Scientist: The site on this DUF6894 domain-containing protein from Phenylobacterium sp. mixes acidic, basic and greasy side chains across helices, strands and loops. How does a nanobody satisfy them all?

The target is MSRYYFHVQNGGLLKDEEGTDLEHADAARIEAAKLLGQLVAERPEDIWLGDAFTITVKDDAGLTMFLLDLAVTTSSAAPPCRLTRR

The starting nanobody is QVQLVESGGGLAQAGGSLRLSCAASGRISRHSIMAWFRQPPGKEREFVAAGTHTLRKIYYADSVKGRFTISRDNAKNTVYLQMNSLKPEDTAVYYCAAGLTFDPYDPDEYSYWGQGTQVTVSS

Here is the predicted structure of the unmutated complex.
Amino acid sequence: MSRYYFHVQNGGLLKDEEGTDLEHADAARIEAAKLLGQLVAERPEDIWLGDAFTITVKDDAGLTMFLLDLAVTTSSAAPPCRLTRR
Amino acid sequence: QVQLVESGGGLAQAGGSLRLSCAASGRISRHSIMAWFRQPPGKEREFVAAGTHTLRKIYYADSVKGRFTISRDNAKNTVYLQMNSLKPEDTAVYYCAAGLTFDPYDPDEYSYWGQGTQVTVSS
Repeated sequence: MSRYYFHVQNGGLLKDEEGTDLEHADAARIEAAKLLGQLVAERPEDIWLGDAFTITVKDDAGLTMFLLDLAVTTSSAAPPCRLTRR
Repeated sequence: QVQLVESGGGLAQAGGSLRLSCAASGRISRHSIMAWFRQPPGKEREFVAAGTHTLRKIYYADSVKGRFTISRDNAKNTVYLQMNSLKPEDTAVYYCAAGLTFDPYDPDEYSYWGQGTQVTVSS
């Protein structure tokens, strides 16, 4: 059992001060993926406005285990984005 | 996917107490913050209280500190607001909110909202 912290960066920082007890890092990988999916579902405009979504997962010693980045690339053929941050 | 339903509002006398409940249907992420906002008559919605999944971090508006207490029952997927020492200024529609938010105080950061419950405090 280890405690993992899931910090989210998207223009600002959502620091995870609570943490989650998980059996090992593979469980933390799955949790990070679920969190990314939930963020995109709740904030779908944000991924189109230039700010990256990065989830940084750290253990209780402060060591970074992995990062999960969402990147978006737009073709020059696409019309200009008109979405705004809510 | 997530619906929030408030209950427990009503009429109270100044100095009295009420307990609000917010039951969530569907799955709320353990990373979500659940919060209470209120809208007094003729005013904009204002922050009341918020807490993380296990309440390791709790936020209160200055106007309610020491009088209101947020709590949770995660087995029932329910958040509570215990309101003590009520004042007429606490009269408002109280809303439950939830979301993956970067700013617990900002109502625009919350994705899920209840329909509200009326609290009226008479002098």

Colleague: Every structure and binding outcome here is a computer prediction, not a measurement. Numbering is sequential along each chain, with no antibody scheme. Each candidate is compared with the parent, the best design so far.

Scientist: What about S to R at position 32, in the binder's CDR1? The serine grazes target E42.

Colleague: That is inferior by the score. No reliable pose emerges; perhaps arginine is too long here, despite the acid nearby.

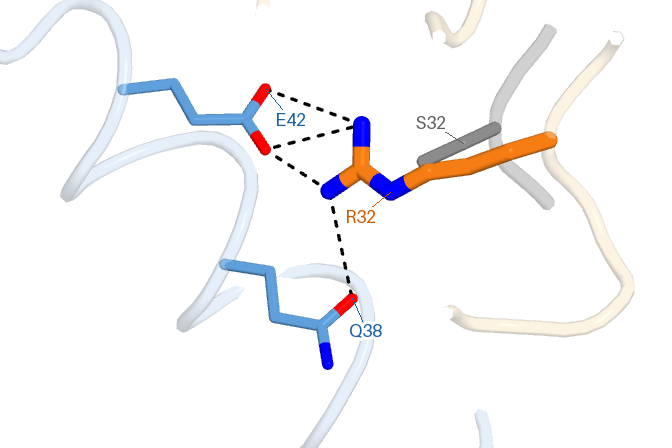
S to R at position 32 near target Q38 and E42, with the old side chain gray, the new one orange and target residues blue. The close-ups each come from a single predicted structure, whose polar contacts are dashed; the text follows the consensus of the predictions, so the two can differ.

Scientist: In CDR3, L to V at position 100 and S to Y at position 111? The leucine packs against target L35, Q38, L39 and E42; the serine hydrogen-bonds to target E42 and R86.

Colleague: The pair scores as inferior, and its placement is uncertain. Valine may underfill its space, or tyrosine may crowd its neighbors.

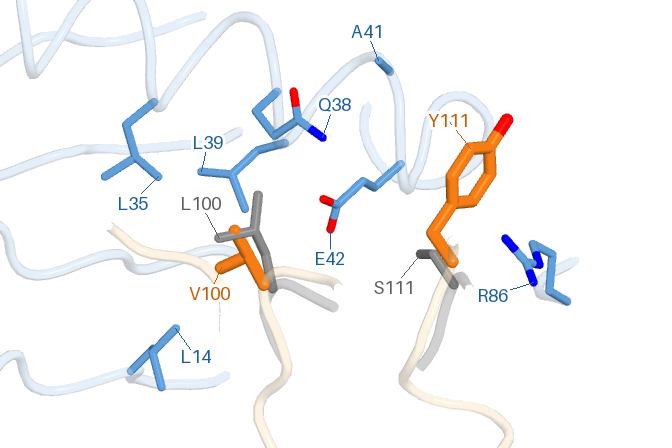
L to V at position 100 and S to Y at position 111, with target L35, L39, E42 and R86.

Scientist: R to S at position 30, with S to H at position 32? The arginine rests on target T20, and the serine brushes target E42.

Colleague: By the score they are about level with the parent, which stays. Binder H32 and Y112 gain hydrogen bonds to target E42, while binder L100 loses its backbone bond there and S30 hardly reaches the target. Gains and losses may cancel.

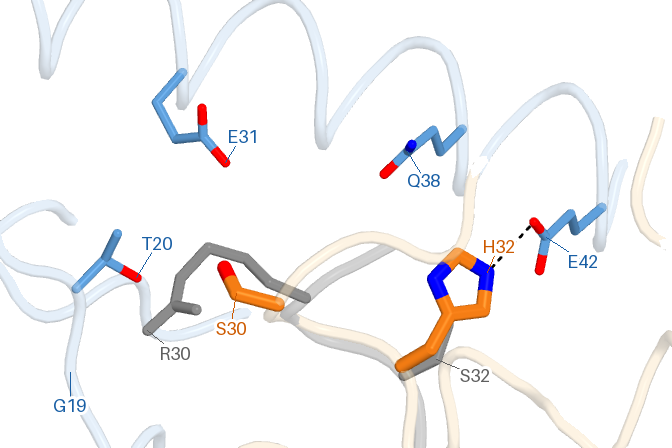
R to S at position 30 and S to H at position 32, with target T20, E31 and E42.

Scientist: S to M at position 29, and L to N at position 55 in CDR2? The serine hydrogen-bonds to target Q38; the leucine skims target E18.

Colleague: Far inferior by the score, without a dependable pose. Methionine lacks serine's hydroxyl, which may matter, though either substitution could be responsible.

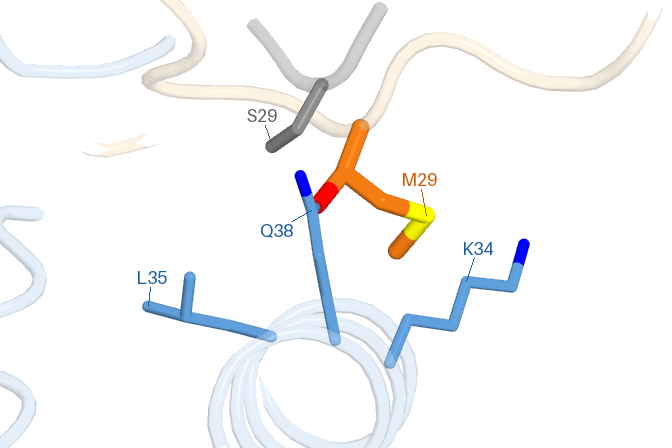
S to M at position 29, with target K34, L35 and Q38.

Scientist: G to S at position 99 and Y to G at position 112? The glycine just meets target E42, and the tyrosine lies against it.

Colleague: This candidate is also far inferior, and cannot be placed with confidence. Removing the ring and restricting a flexible glycine could each unsettle CDR3.

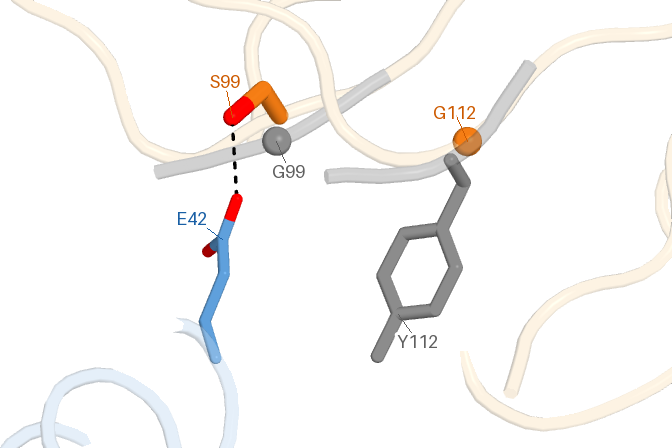
G to S at position 99 and Y to G at position 112, with target E42.

Scientist: L to F at position 100 alone, where leucine sits against the target's helix around L39?

Colleague: The score rates it inferior, and the pose is unresolved. Both residues are hydrophobic, so shape probably matters here.

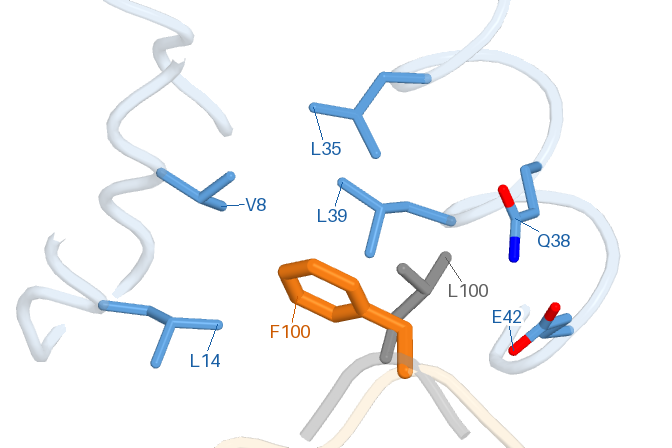
L to F at position 100, with target L35, Q38, L39 and E42.

Scientist: And S to F at position 111, the serine linking target E42 and R86?

Colleague: Inferior again, with no trustworthy pose. As with tyrosine, a bulky ring seems a poor replacement for a small hydroxyl between two charges.

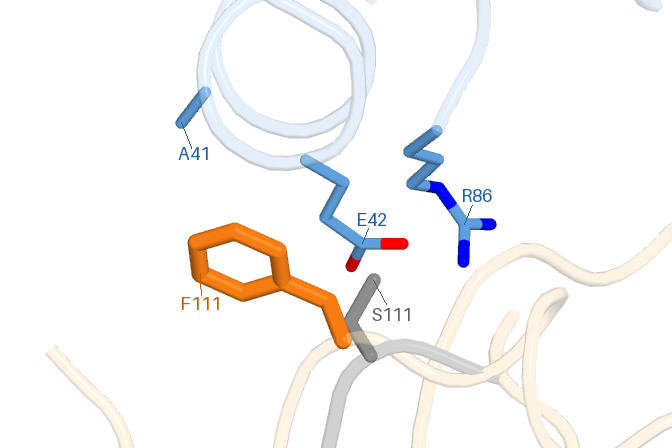
S to F at position 111, with target A41, E42 and R86.

Scientist: S to A at position 29 and R to N at position 30, which touch target Q38 and T20 respectively?

Colleague: Together they are far inferior by the score, and their docking is uncertain. Both candidates lacking the binder's S29 hydroxyl suggest it matters, but neither isolates it.

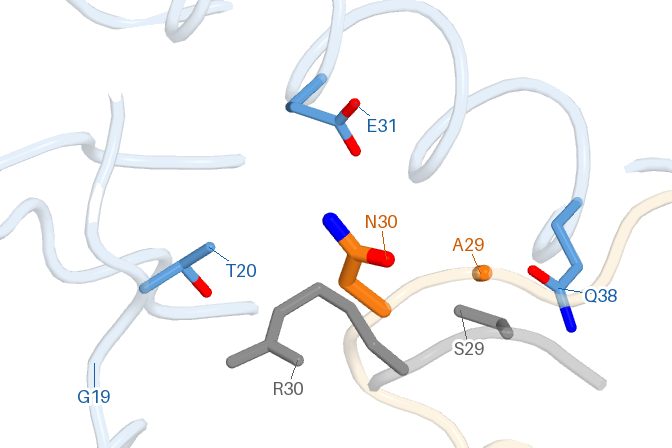
S to A at position 29 and R to N at position 30, with target T20, E31 and Q38.

Scientist: T to A at position 54 and D to N at position 108? The threonine packs against target E18, bonding through side chain and backbone; the aspartate grazes target R86.

Colleague: This pair is superior by the score and becomes the parent. Binder A54 keeps only the backbone bond, and N108 remains peripheral. Binder R56 gains a salt bridge to target D21 and binder H31 packs against target E31, while binder L100 leaves target L35. That rearrangement may help, but neither substitution can be credited alone.

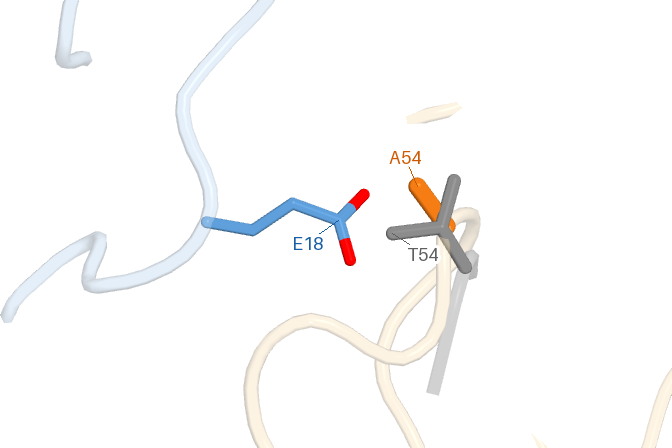
T to A at position 54, with target E18.

Scientist: E to D at position 109, where the glutamate forms a salt bridge with target R43?

Colleague: Superior by the score, so it is carried forward. The bridge persists, and binder H31 loses its packing against target E31. The contacts don't explain the gain; possibly the shorter acid holds the bridge with less flexibility.

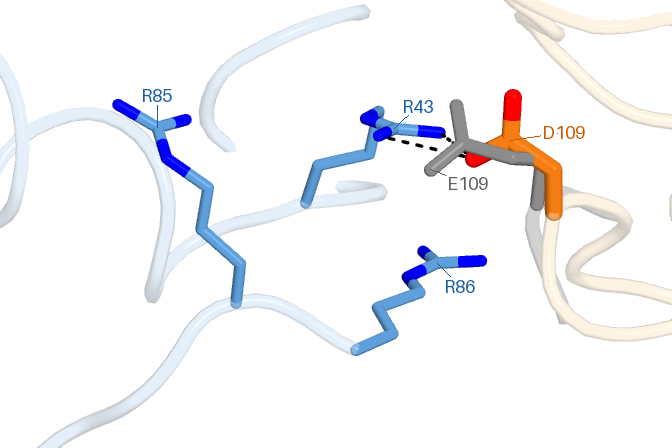
E to D at position 109, with target R43, R85 and R86.

Scientist: K to S at position 57, with D to E at position 109? Those form salt bridges with target E17 and R43 respectively.

Colleague: The result is far inferior by the score. Binder S57 scarcely reaches target E17, binder E109 keeps its bridge, and binder R56 loses its bridge to target D21. Undoing the previous substitution probably contributes; serine's share is unclear.

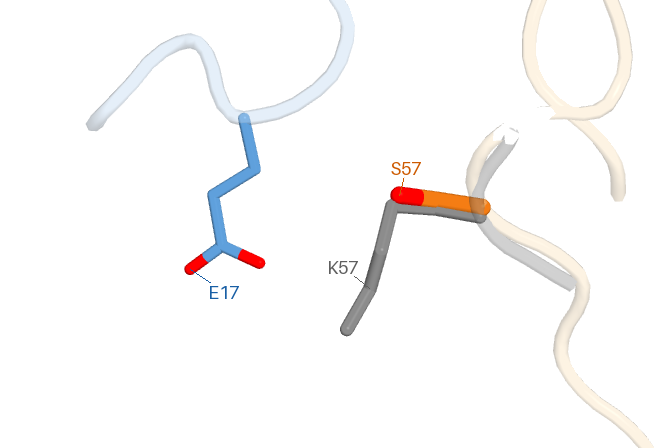
K to S at position 57, with target E17.

Scientist: A to N at position 54 and K to A at position 57? The alanine packs against target E18 and bonds to it through the backbone; the lysine pairs with target E17.

Colleague: The score rates this superior, making it the new parent. Binder N54 adds a side-chain hydrogen bond to target E18, though binder H53 loses its backbone bond there and A57 makes only glancing contact. The amide may suit that acid, and the lysine's bridge appears dispensable.

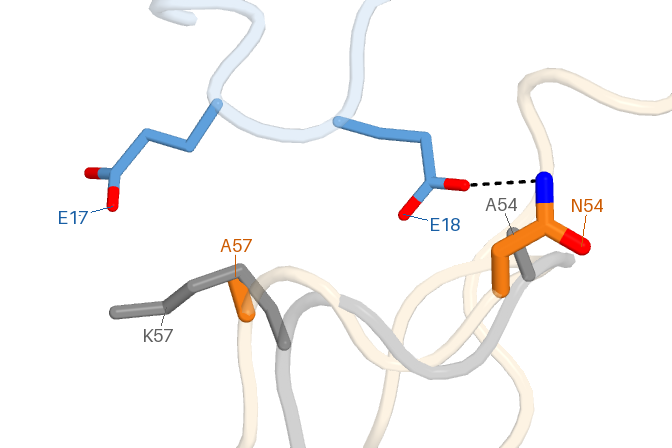
A to N at position 54 and K to A at position 57, with target E17 and E18.

Scientist: N to S at position 54 and N to D at position 108? One bonds to and packs against target E18; the other brushes target R86.

Colleague: They come out inferior. Binder S54 keeps the hydrogen bonds but not the packing, D108 stays peripheral, and binder R56 loses its bonds to target D21 and the G19 backbone. Disturbing that arginine may be the cost, whichever substitution causes it.

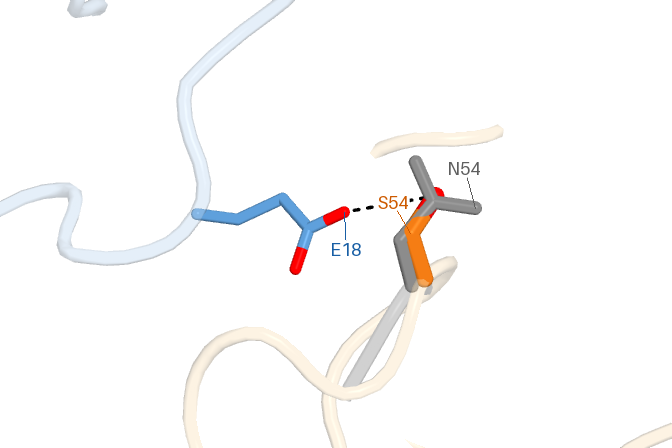
N to S at position 54, with target E18.

Scientist: F to I at position 102 and N to I at position 108? The ring lies against target V8, N10, L14 and R43; the asparagine skims target R86.

Colleague: By the score, that is far inferior. Binder I102 retains only target L14, and although binder I108 packs against target R86, binder Y112 leaves target E42. Isoleucine probably cannot span the patch the ring covers, though the substitutions aren't separated.

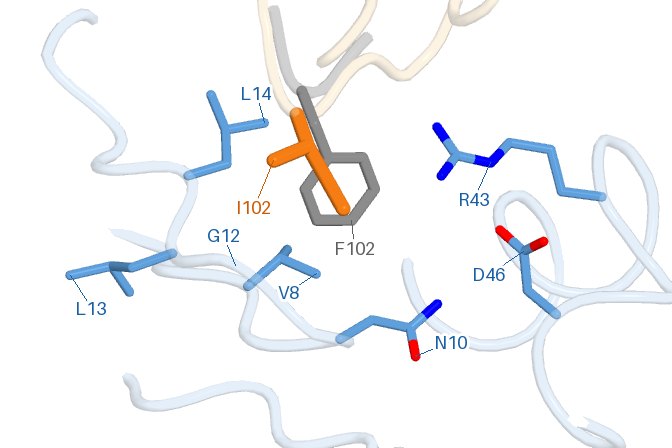
F to I at position 102, with target V8, N10, L14 and R43.

Scientist: L to G at position 100 and F to L at position 102? The leucine contacts target Q38, L39 and E42, and the ring covers the patch around target V8.

Colleague: Far inferior, with no credible pose. Shrinking both side chains likely removes much of the buried hydrophobic surface.

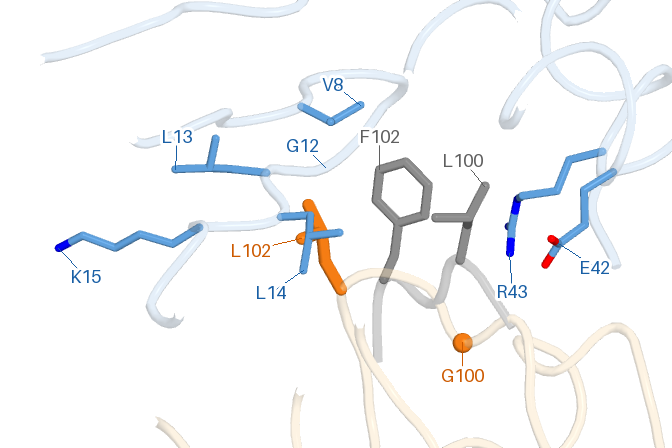
L to G at position 100 and F to L at position 102, overlaid on the parent's pose, with target V8, L14, E42 and R43.

Scientist: H to Y at position 31? The histidine packs against target F6 and L35 and hydrogen-bonds to target E31.

Colleague: This one scores as far inferior, although tyrosine keeps those contacts. Binder R30 trades packing for a hydrogen bond at target T20, binder F102 reaches target F53, and binder T52 loses its hold on target E18. The larger ring may nudge CDR2 out of position.

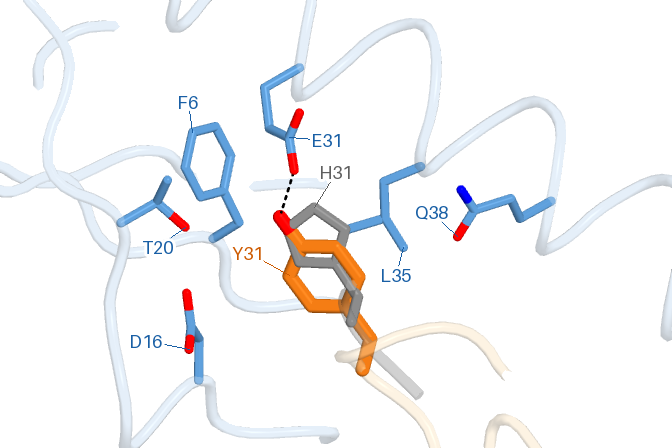
H to Y at position 31, with target F6, E31 and L35.

Scientist: Which design is best overall?

Colleague: The one carrying T to N at position 54, K to A at position 57, D to N at position 108 and E to D at position 109. It is far superior to the start by the score, with a confidently predicted interface.

Its sequence is QVQLVESGGGLAQAGGSLRLSCAASGRISRHSIMAWFRQPPGKEREFVAAGTHNLRAIYYADSVKGRFTISRDNAKNTVYLQMNSLKPEDTAVYYCAAGLTFDPYDPNDYSYWGQGTQVTVSS

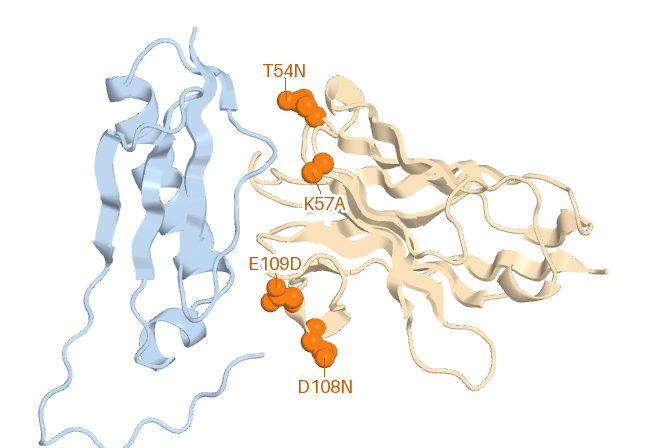
The final complex, with the target pale blue, the binder pale orange and side chains differing from the start as orange spheres.

Scientist: So what does this target want from a binder?

Colleague: The predictions favor a hydrophobic CDR3 core: leucine at 100 against target L39, with its backbone bonded to target E42 and R43, and phenylalanine at 102 over target V8 and L14. Around it they favor aspartate at 109 for target R43, a small hydroxyl at 111 between target E42 and R86, and probably tyrosine at 112.

In CDR1 they favor histidine at 31 and, less certainly, serine at 29 for target Q38. In CDR2, binder T52, N54 and R56 supply hydrogen-bond donors around target E18, with the arginine also reaching target D21.

They disfavor resizing the hydrophobic pair, aromatic rings at 111, tyrosine at 31 and arginine at 32. Even a substitution that keeps its own contacts can lower predicted binding, so check the neighboring loops too.